# Shaping a helical minibinder against an FHA domain

The starting design is a 94-residue helical minibinder, and its target is an FHA domain-containing protein from an unclassified Microbacterium.

Target sequence: MPAFRTDDGTVTPVDRIGYIGRRPSAPDEHPDALLVTVPDEDRSVSRSHGRFGVTNAQLWYEDLGSGNGSILELPDGRSTTLTPHQRVSLPTGSQLIIGSHTVQIVEHRG

Starting binder: QLSAAELASYQSEIRAYWREFYKFMREFRDGGPSEEFRKRFRAFRKRFAEEFKNKMAELEQNGGSAKARALLLIAKQLQKLIENLDKKIKEAAQ

Here is the predicted structure of the unmutated complex.
């Protein structure tokens, strides 16, 4: 299944909707959402920076109007600044850059 | 060719610049641009530009690793934010 690997090496398998940021919280409509906290002493990451989930076995991500935006680097090295509030696919081997932090998109098999 | 130790050093330096930049952002928001603030920010911009001109070039030349590519993107993002604040400071002085 797809997973995030954060800068500290933590691997978070993604099997449901979740939120990533400096202090993310689950909304009422998704009380069991995954919460990926990015420790951010430099204040480069928004409290709720983005959300993510899996649809048809494909990991997706949506920037929630973060202060510093989100950058996606595809496995072939091409990169783009993501449009806020627009869902994008995160292929395995991609990197997501939020503020001064990176999140690698990996395959978790156990 | 950048080693893992060199990339870790660059990451640490970039994050230190982000922390310093965030302090400038808070000072601008809370008190606006005094003459002393403008002098300190100009020195900060110059130090960042001088130090990271060569480092960004090295990261581009060694962009075969995912870490090097990510650090380059992070540095470019910070460079953009620094220039945006500089623009706001100039607008506030007019």
């Amino acid at each position: 299944m797809p997973a995030f690997r954060t800068d500290d090496g933590t691997v978070t398998p993604v099997d449901r909707i979740g939120y990533i940021g400096r202090r993310p919280s689950a909304p009422d409509e998704h009380p069991d959402a995954l919460l990926v906290t990015v420790p951010d002493e430099d204040r480069s990451v928004s409290r709720s920076h983005g959300r993510f989930g899996v649809t048809n076995a494909q990991l997706w991500y949506e920037d929630l109007g973060s202060g510093n935006g989100s950058i996606l680097e595809l496995p072939d090295g091409r990169s783009t600044t993501l449009t806020p509030h627009q869902r994008v696919s995160l292929p395995t081997g991609s990197q997501l850059i939020i503020g001064s932090h990176t999140v690698q998109i990996v395959e978790h098999r156990g | 060719q950048l080693s893992a130790a060199e990339l870790a050093s660059y990451q640490s330096e970039i994050r230190a610049y982000w922390r310093e930049f965030y302090k400038f952002m808070r000072e601008f928001r809370d008190g606006g641009p005094s003459e002393e603030f403008r002098k300190r920010f100009r020195a900060f911009r110059k130090r960042f530009a001088e130090e990271f001109k060569n480092k960004m070039a090295e990261l581009e030349q060694n962009g075969g690793s995912a870490k090097a590519r990510a650090l380059l993107l992070i540095a470019k993002q910070l460079q953009k934010l620094i220039e945006n604040l500089d623009k706001k400071i100039k607008e506030a002085a007019q």

Two binder helices form the interface. Helix 1 lays R15, W18, R19 and Y22 against target loops that include D7, E41 to S44, N68, G99 and S100. Helix 3 reaches the target's strands, where binder R69 forms a salt bridge with target E73 and binder I74 rests on target I97 and S100.

Every structure and outcome here comes from computational prediction, with no measurement of binding. Each variant is built on the best design so far and compared with it.

## 1. R19->I/L73->M/L81->F

Binder R19 lies against target E41 and D42, L73 against target E73 and S79, and L81 grazes target N68. Changing all three is predicted to weaken binding sharply. The variant has no reliable placement on the target, so its contacts cannot explain the loss.

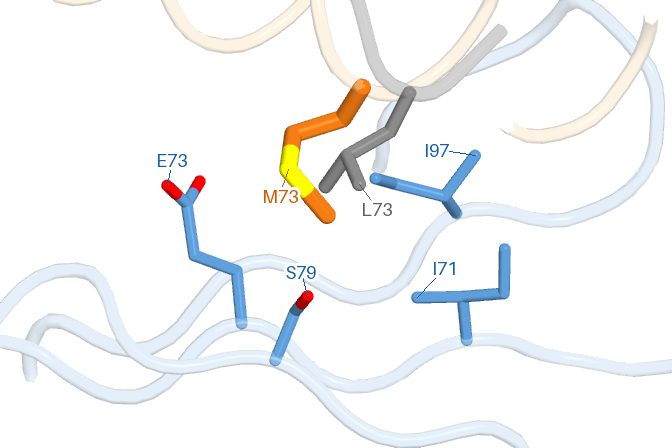
L73->M near target I71, E73, S79 and I97, with the old side chain gray, the new one orange and target residues blue. The close-ups each come from a single predicted structure, whose polar contacts are dashed; the description keeps to bonds found in a majority of the models.

## 2. R19->L/R69->K/Q77->V

Alongside R19, this variant changes R69, the partner of target E73, and Q77, which hydrogen-bonds to the target's N68 backbone. The combination is expected to hurt, and its docking is uncertain. Valine has no side-chain group for that hydrogen bond, which may contribute.

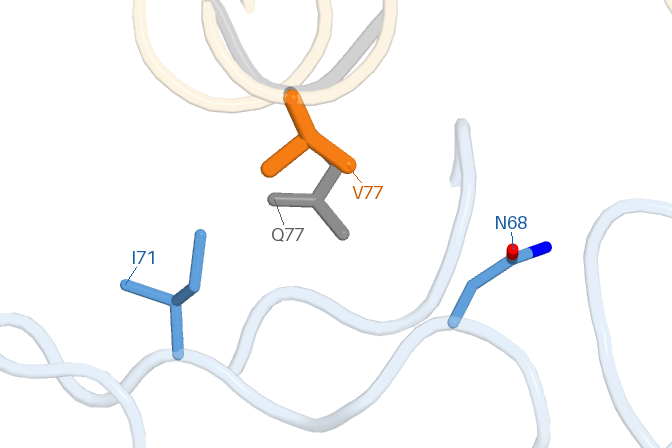
Q77->V near target N68 and I71, overlaid on the earlier design's pose.

## 3. R15->K/A70->I/L73->Y

Binder R15 forms a salt bridge with target D7 and hydrogen bonds with H101 and the S100 backbone. A70 touches target T102, and L73 touches target E73 and S79. These mutations are predicted to impair binding severely, leaving no trustworthy pose. Lysine keeps the charge but may not reproduce arginine's spread of hydrogen bonds.

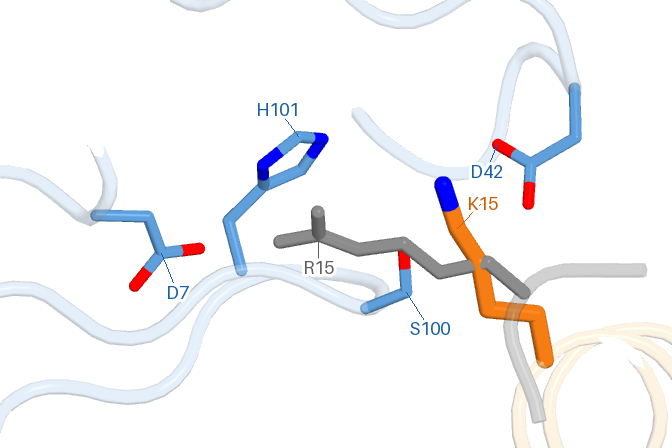
R15->K beside target D7, D42, S100 and H101.

## 4. R15->F/R19->I/L81->F

Both arginines facing the target's acidic loops become hydrophobic, while L81, at the edge of target N68, becomes aromatic. The result is predicted to destabilize the complex greatly. No clear binding mode emerges; removing two positive charges near target D7, E41 and D42 is a plausible cause.

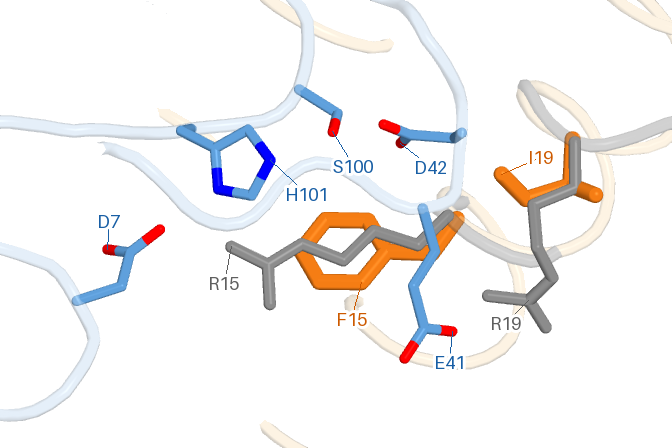
R15->F and R19->I near target D7, E41, D42, S100 and H101, overlaid on the earlier pose.

## 5. Q11->M/R15->N/Y22->E

Binder Q11 brushes target D7, R15 pairs with it, and Y22 leans on target R43. The new trio is expected to hurt badly, and the binder's position is unresolved. Short, neutral asparagine cannot replace the salt bridge, though the other mutations may matter too.

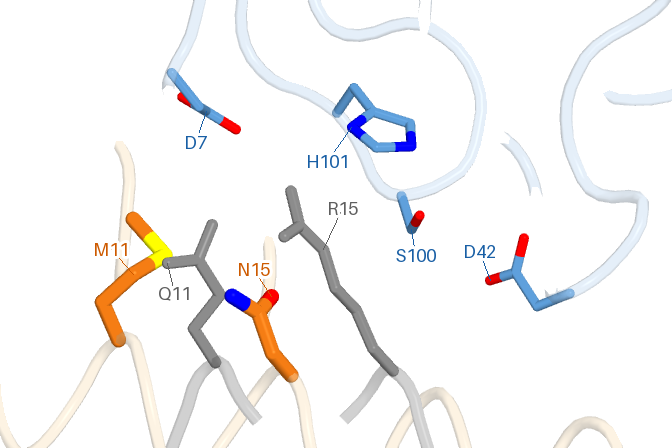
R15->N and Q11->M near target D7, D42, S100 and H101.

## 6. W18->F/R26->E/L73->I

Binder W18 covers target D42, S44, N68, G99 and S100. R26 has no lasting contact, and L73 meets target E73 and S79. This set is predicted to strengthen binding greatly, and all three mutations carry forward.

The smaller F18 retains target D42, S44 and S100. E26 forms a salt bridge with target R43, and I73 turns to the hydrophobic target residues I71 and I97. Binder Q11 and R15 also gain hydrogen bonds to target S100, and Y22 to N68. Better charge pairing and greasy packing probably help, but their shares cannot be separated.

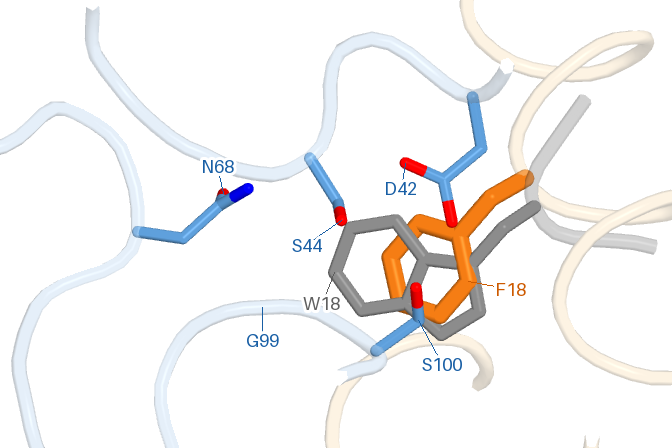
W18->F among target D42, S44, N68, G99 and S100.

## 7. R19->Y/A66->L/I73->W

Binder R19 sits on target E41 and D42, the A66 backbone hydrogen-bonds to target Q95, and I73 covers target I71 and I97. The substitutions are predicted to weaken binding markedly. Without a dependable pose, crowding by tryptophan against the strands is only a guess.

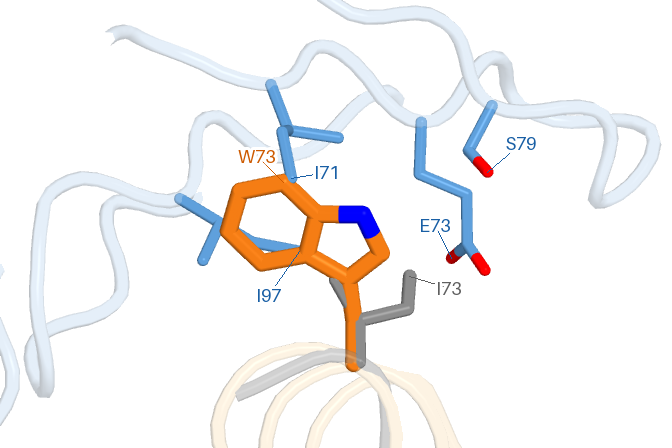
I73->W near target I71, E73, S79 and I97, overlaid on the earlier pose.

## 8. R19->L/Y22->G/F44->L

Besides R19, the mutations affect Y22, which touches target R43 and hydrogen-bonds to N68, and F44, which has no steady target contact. Together they are predicted to impair binding. L19 keeps only target D42, G22 makes no lasting contact, and binder Q11 loses its hydrogen bonds to the target. Glycine likely costs both contact surface and helix stability.

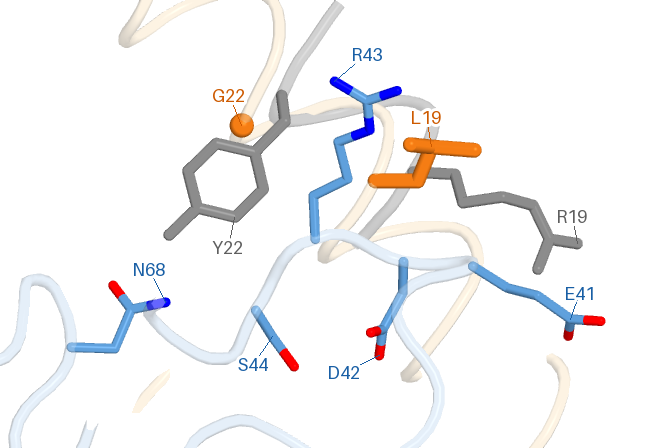
R19->L and Y22->G near target E41, D42, R43, S44 and N68.

## 9. Y22->H/M25->R/A70->I

Binder Y22 contacts target R43 and N68, M25 has no regular partner, and A70 now touches target I97. The variant is predicted to stabilize the complex and becomes the best design so far.

H22 keeps target R43 but gives up the N68 hydrogen bond, while R25 bonds to N68 and the G67 backbone. I70 spreads across target Q95, I97 and T102. The added reach at both positions may outweigh the losses, which include binder Q11's hydrogen bonds.

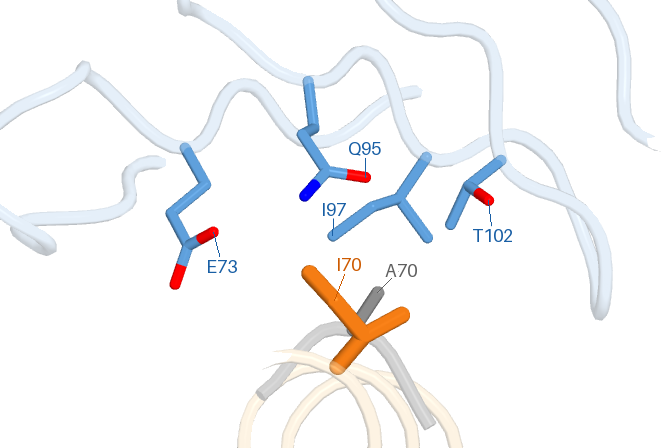
A70->I against target E73, Q95, I97 and T102.

## 10. K23->D/S65->N/Q77->N

Neither K23 nor S65 holds a target contact, while binder Q77 bonds to the target's N68 backbone and touches I71. These changes are expected to help, and all three are kept. N77 preserves both contacts with a shorter side chain, and D23 and N65 stay off the interface. Binder R19 trades packing on target E41 for a hydrogen bond to its backbone. So little changes that the contacts do not explain the gain.

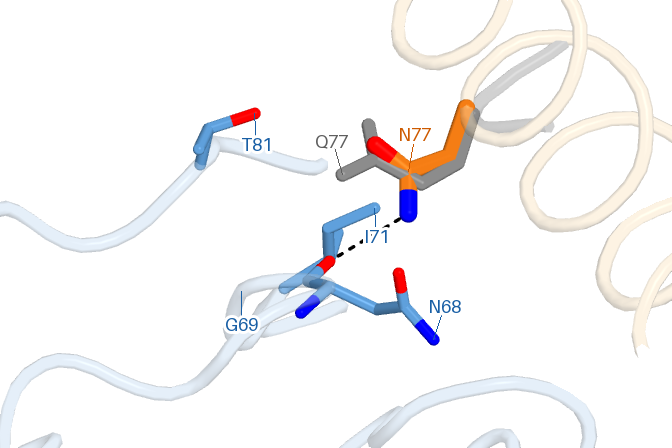
Q77->N near target N68, G69, I71 and T81.

## 11. R15->F/F18->M/N77->L

Binder R15 links target D7, D42, S100 and H101. F18 rests on target S44, N68, G99 and S100, and N77 bonds to the N68 backbone. Replacing them is predicted to destabilize the complex severely, with no credible docking. Neither phenylalanine nor leucine can make the side-chain hydrogen bonds being removed, which is a likely factor.

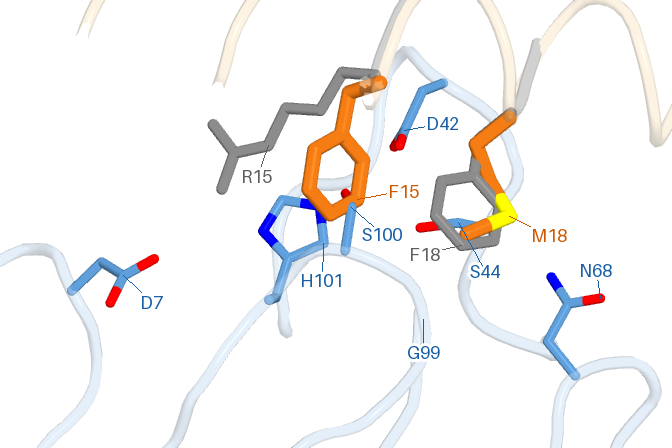
R15->F and F18->M near target D7, D42, S44, N68 and G99 to H101, overlaid on the earlier pose.

## 12. F18->Y/I70->M/N77->Y

Binder F18 sits among the loops, I70 spans target E73, Q95, I97 and T102, and N77 meets target N68 and I71. A large loss of binding strength is predicted. Yet most contacts survive: M70 keeps the same partners, Y77 keeps the backbone bond and adds target T81, and Y18 loses only N68. These modest shifts leave the size of the loss unexplained.

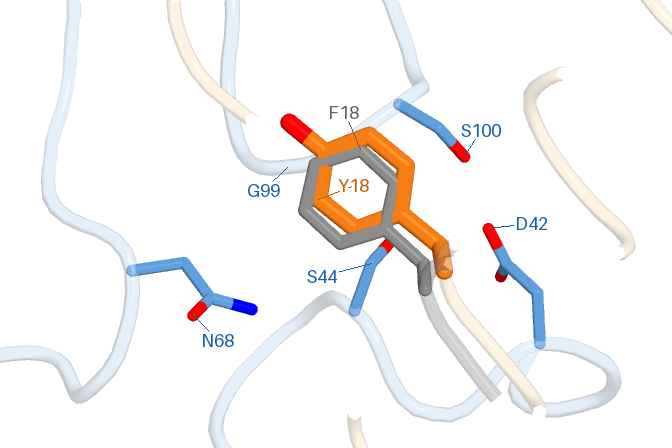
F18->Y among target D42, S44, N68, G99 and S100.

## 13. R15->Y/F21->V/R25->L

Binder R15 pairs with target D7, F21 skims target N68, and R25 hydrogen-bonds to target G67 and N68. This variant is expected to hurt considerably and finds no convincing pose. Losing both arginines probably strips polar links from two separate parts of the site.

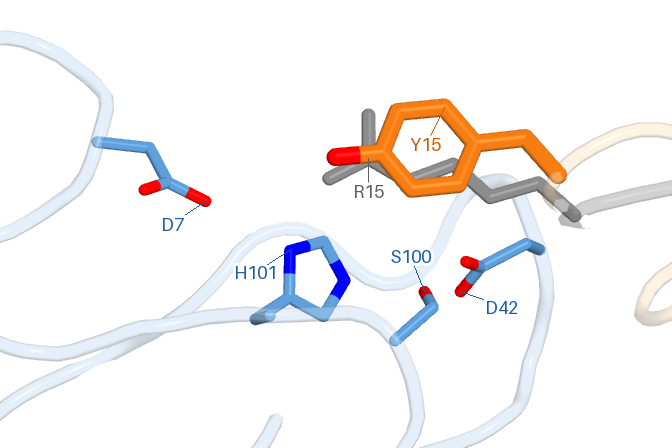
R15->Y near target D7, D42, S100 and H101.

## 14. R15->K/R19->L/L81->S

Binder R15 holds its polar network, R19 contacts target E41 and D42, and L81 now rests on target N68. The mutations are predicted to weaken binding. K15 pairs with target D42 and bonds to S100, but loses D7 and H101. L19 meets target D42 and R43, and S81 hydrogen-bonds to N68. Binder I70 slips off target Q95 and I97, suggesting that the disturbance extends to the strands.

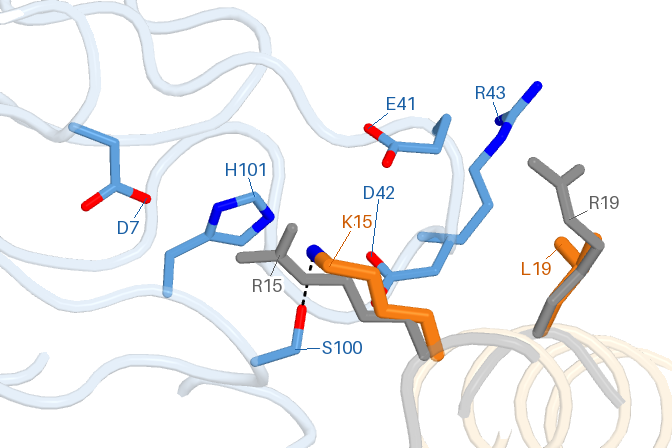
K15 and L19, from R15->K and R19->L, near target D7, E41, D42, R43, S100 and H101.

## 15. R15->N/K80->S/L81->S

Here R15 changes along with K80, which grazes target T81, and L81, the neighbor of target N68. The set is predicted to impair binding. N15 keeps only target D42 and S100, S80 has no steady partner, and S81 bonds to N68. Binder R19 gains a salt bridge with target D42, but I70 again loses target Q95 and I97. The new polar contacts apparently fail to compensate.

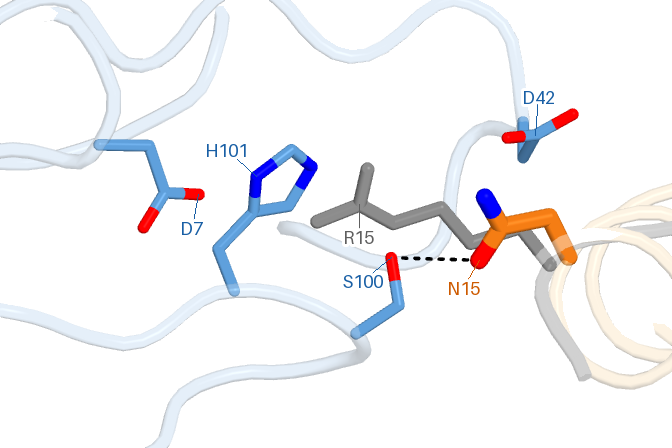
R15->N beside target D7, D42, S100 and H101.

## 16. R15->N/F18->Y/L81->Y

Binder R15 and F18 share target S100, while F18 and L81 share target N68. Changing the three is predicted to destabilize the complex substantially. N15 retains just a hydrogen bond to S100, and Y18 loses N68 and G99. Y81 adds bonds to the target's N68 and G69 backbone, which seem a poor exchange for helix 1's lost contacts.

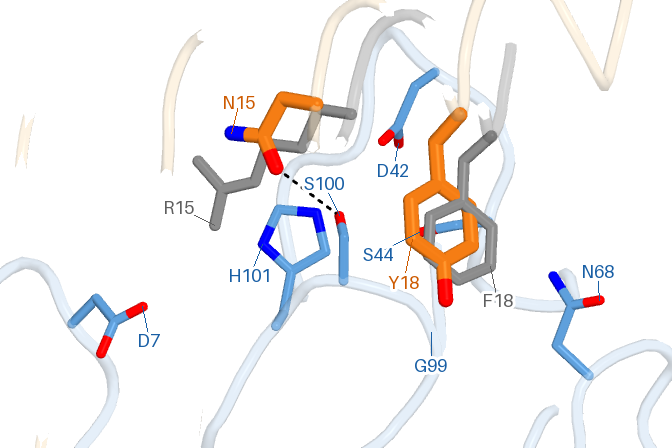
F18->Y and R15->N near target D7, D42, S44, N68 and G99 to H101.

## 17. H22->G/A49->G/L81->N

Binder H22 leans on target R43, A49 has no steady target contact, and L81 lies against target N68. The variant is expected to hurt a great deal. Neither glycine holds a contact. N81 hydrogen-bonds to N68 and binder D23 pairs with R43, but R25 loses its N68 bond. Two new glycines may also loosen the helices.

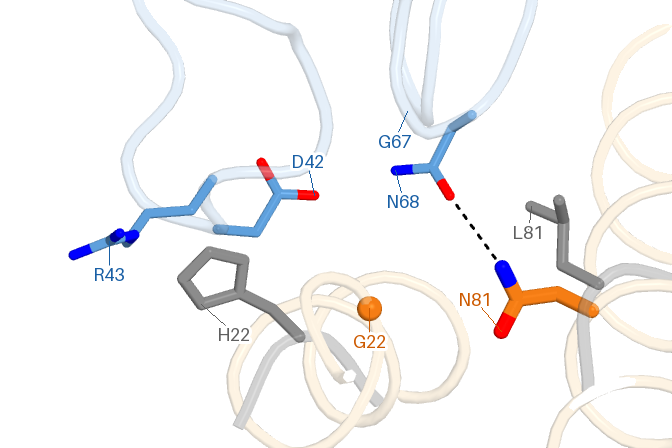
L81->N and H22->G near target D42, R43, G67 and N68.

## 18. R15->Q/R19->F/I74->R

Binder R15 and R19 face the acidic loops, and I74 covers target I97 and S100. These replacements are predicted to weaken binding drastically, and the pose is unreliable. Charge is removed beside acidic residues and added beside a hydrophobic one, and either could be costly.

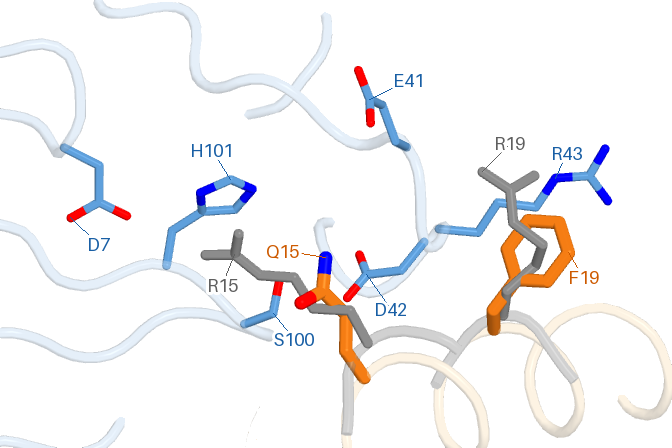
R15->Q and R19->F near target D7, E41, D42, R43, S100 and H101.

## 19. R19->Q/H22->W/I74->S

Binder R19 contacts target E41 and D42, H22 touches target R43, and I74 sits over target I97 and S100. The combination is predicted to impair binding heavily. No arrangement is dependable enough to interpret, although serine would plausibly leave I97 poorly covered.

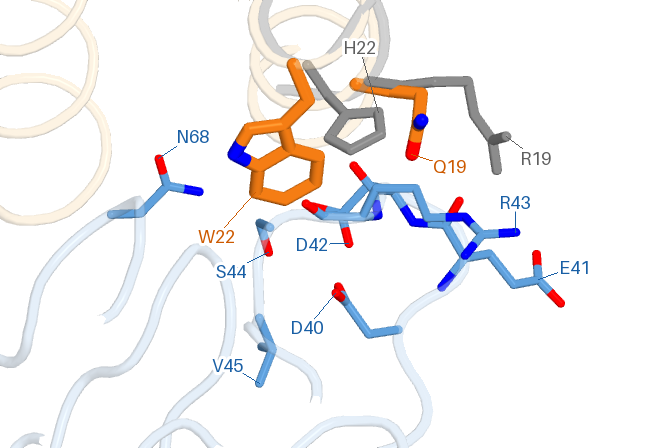
H22->W and R19->Q near target D40 to V45 and N68, overlaid on the earlier pose.

## What the predictions favor

The best design overall is variant 10, which also carries the mutations of variants 6 and 9. It has a confidently modelled interface and is predicted to bind far more strongly than the start.

Final binder: QLSAAELASYQSEIRAYFREFHDFREEFRDGGPSEEFRKRFRAFRKRFAEEFKNKMAELEQNGGNAKARILLIIAKNLQKLIENLDKKIKEAAQ

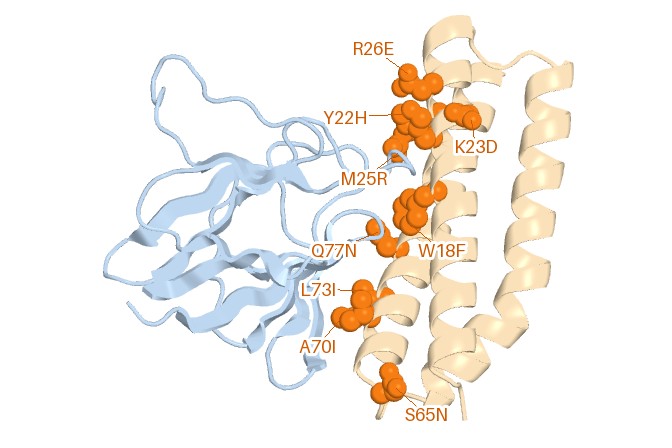
The final complex, with the target pale blue, the binder pale orange and side chains that differ from the start as orange spheres.

Mutations always came in threes, so preferences at single positions are inferences. On helix 1, the predictions favor arginine at 15, joining target D7, S100 and H101, and at 19, beside target E41 and D42. Every variant replacing either fares worse. They also favor phenylalanine at 18 against the loops, histidine at 22 on target R43, and arginine at 25 reaching target G67 and N68. E26 is retained, though its salt bridge is not among the final contacts.

On helix 3, they favor isoleucines at 70, 73 and 74 over the target's I71 and I97 patch. Around these, binder R69 pairs with target E73, N77 bonds to the target's N68 backbone, and L81 rests against N68.

The changes to avoid, by these predictions, are glycine in the helices, bulky aromatics at 73, tyrosine at 18, polar residues at 74, and swapping leucine 81 for a polar or aromatic side chain. Overall, the models favor arginines reaching into the target's loops and compact hydrophobic side chains on its strands.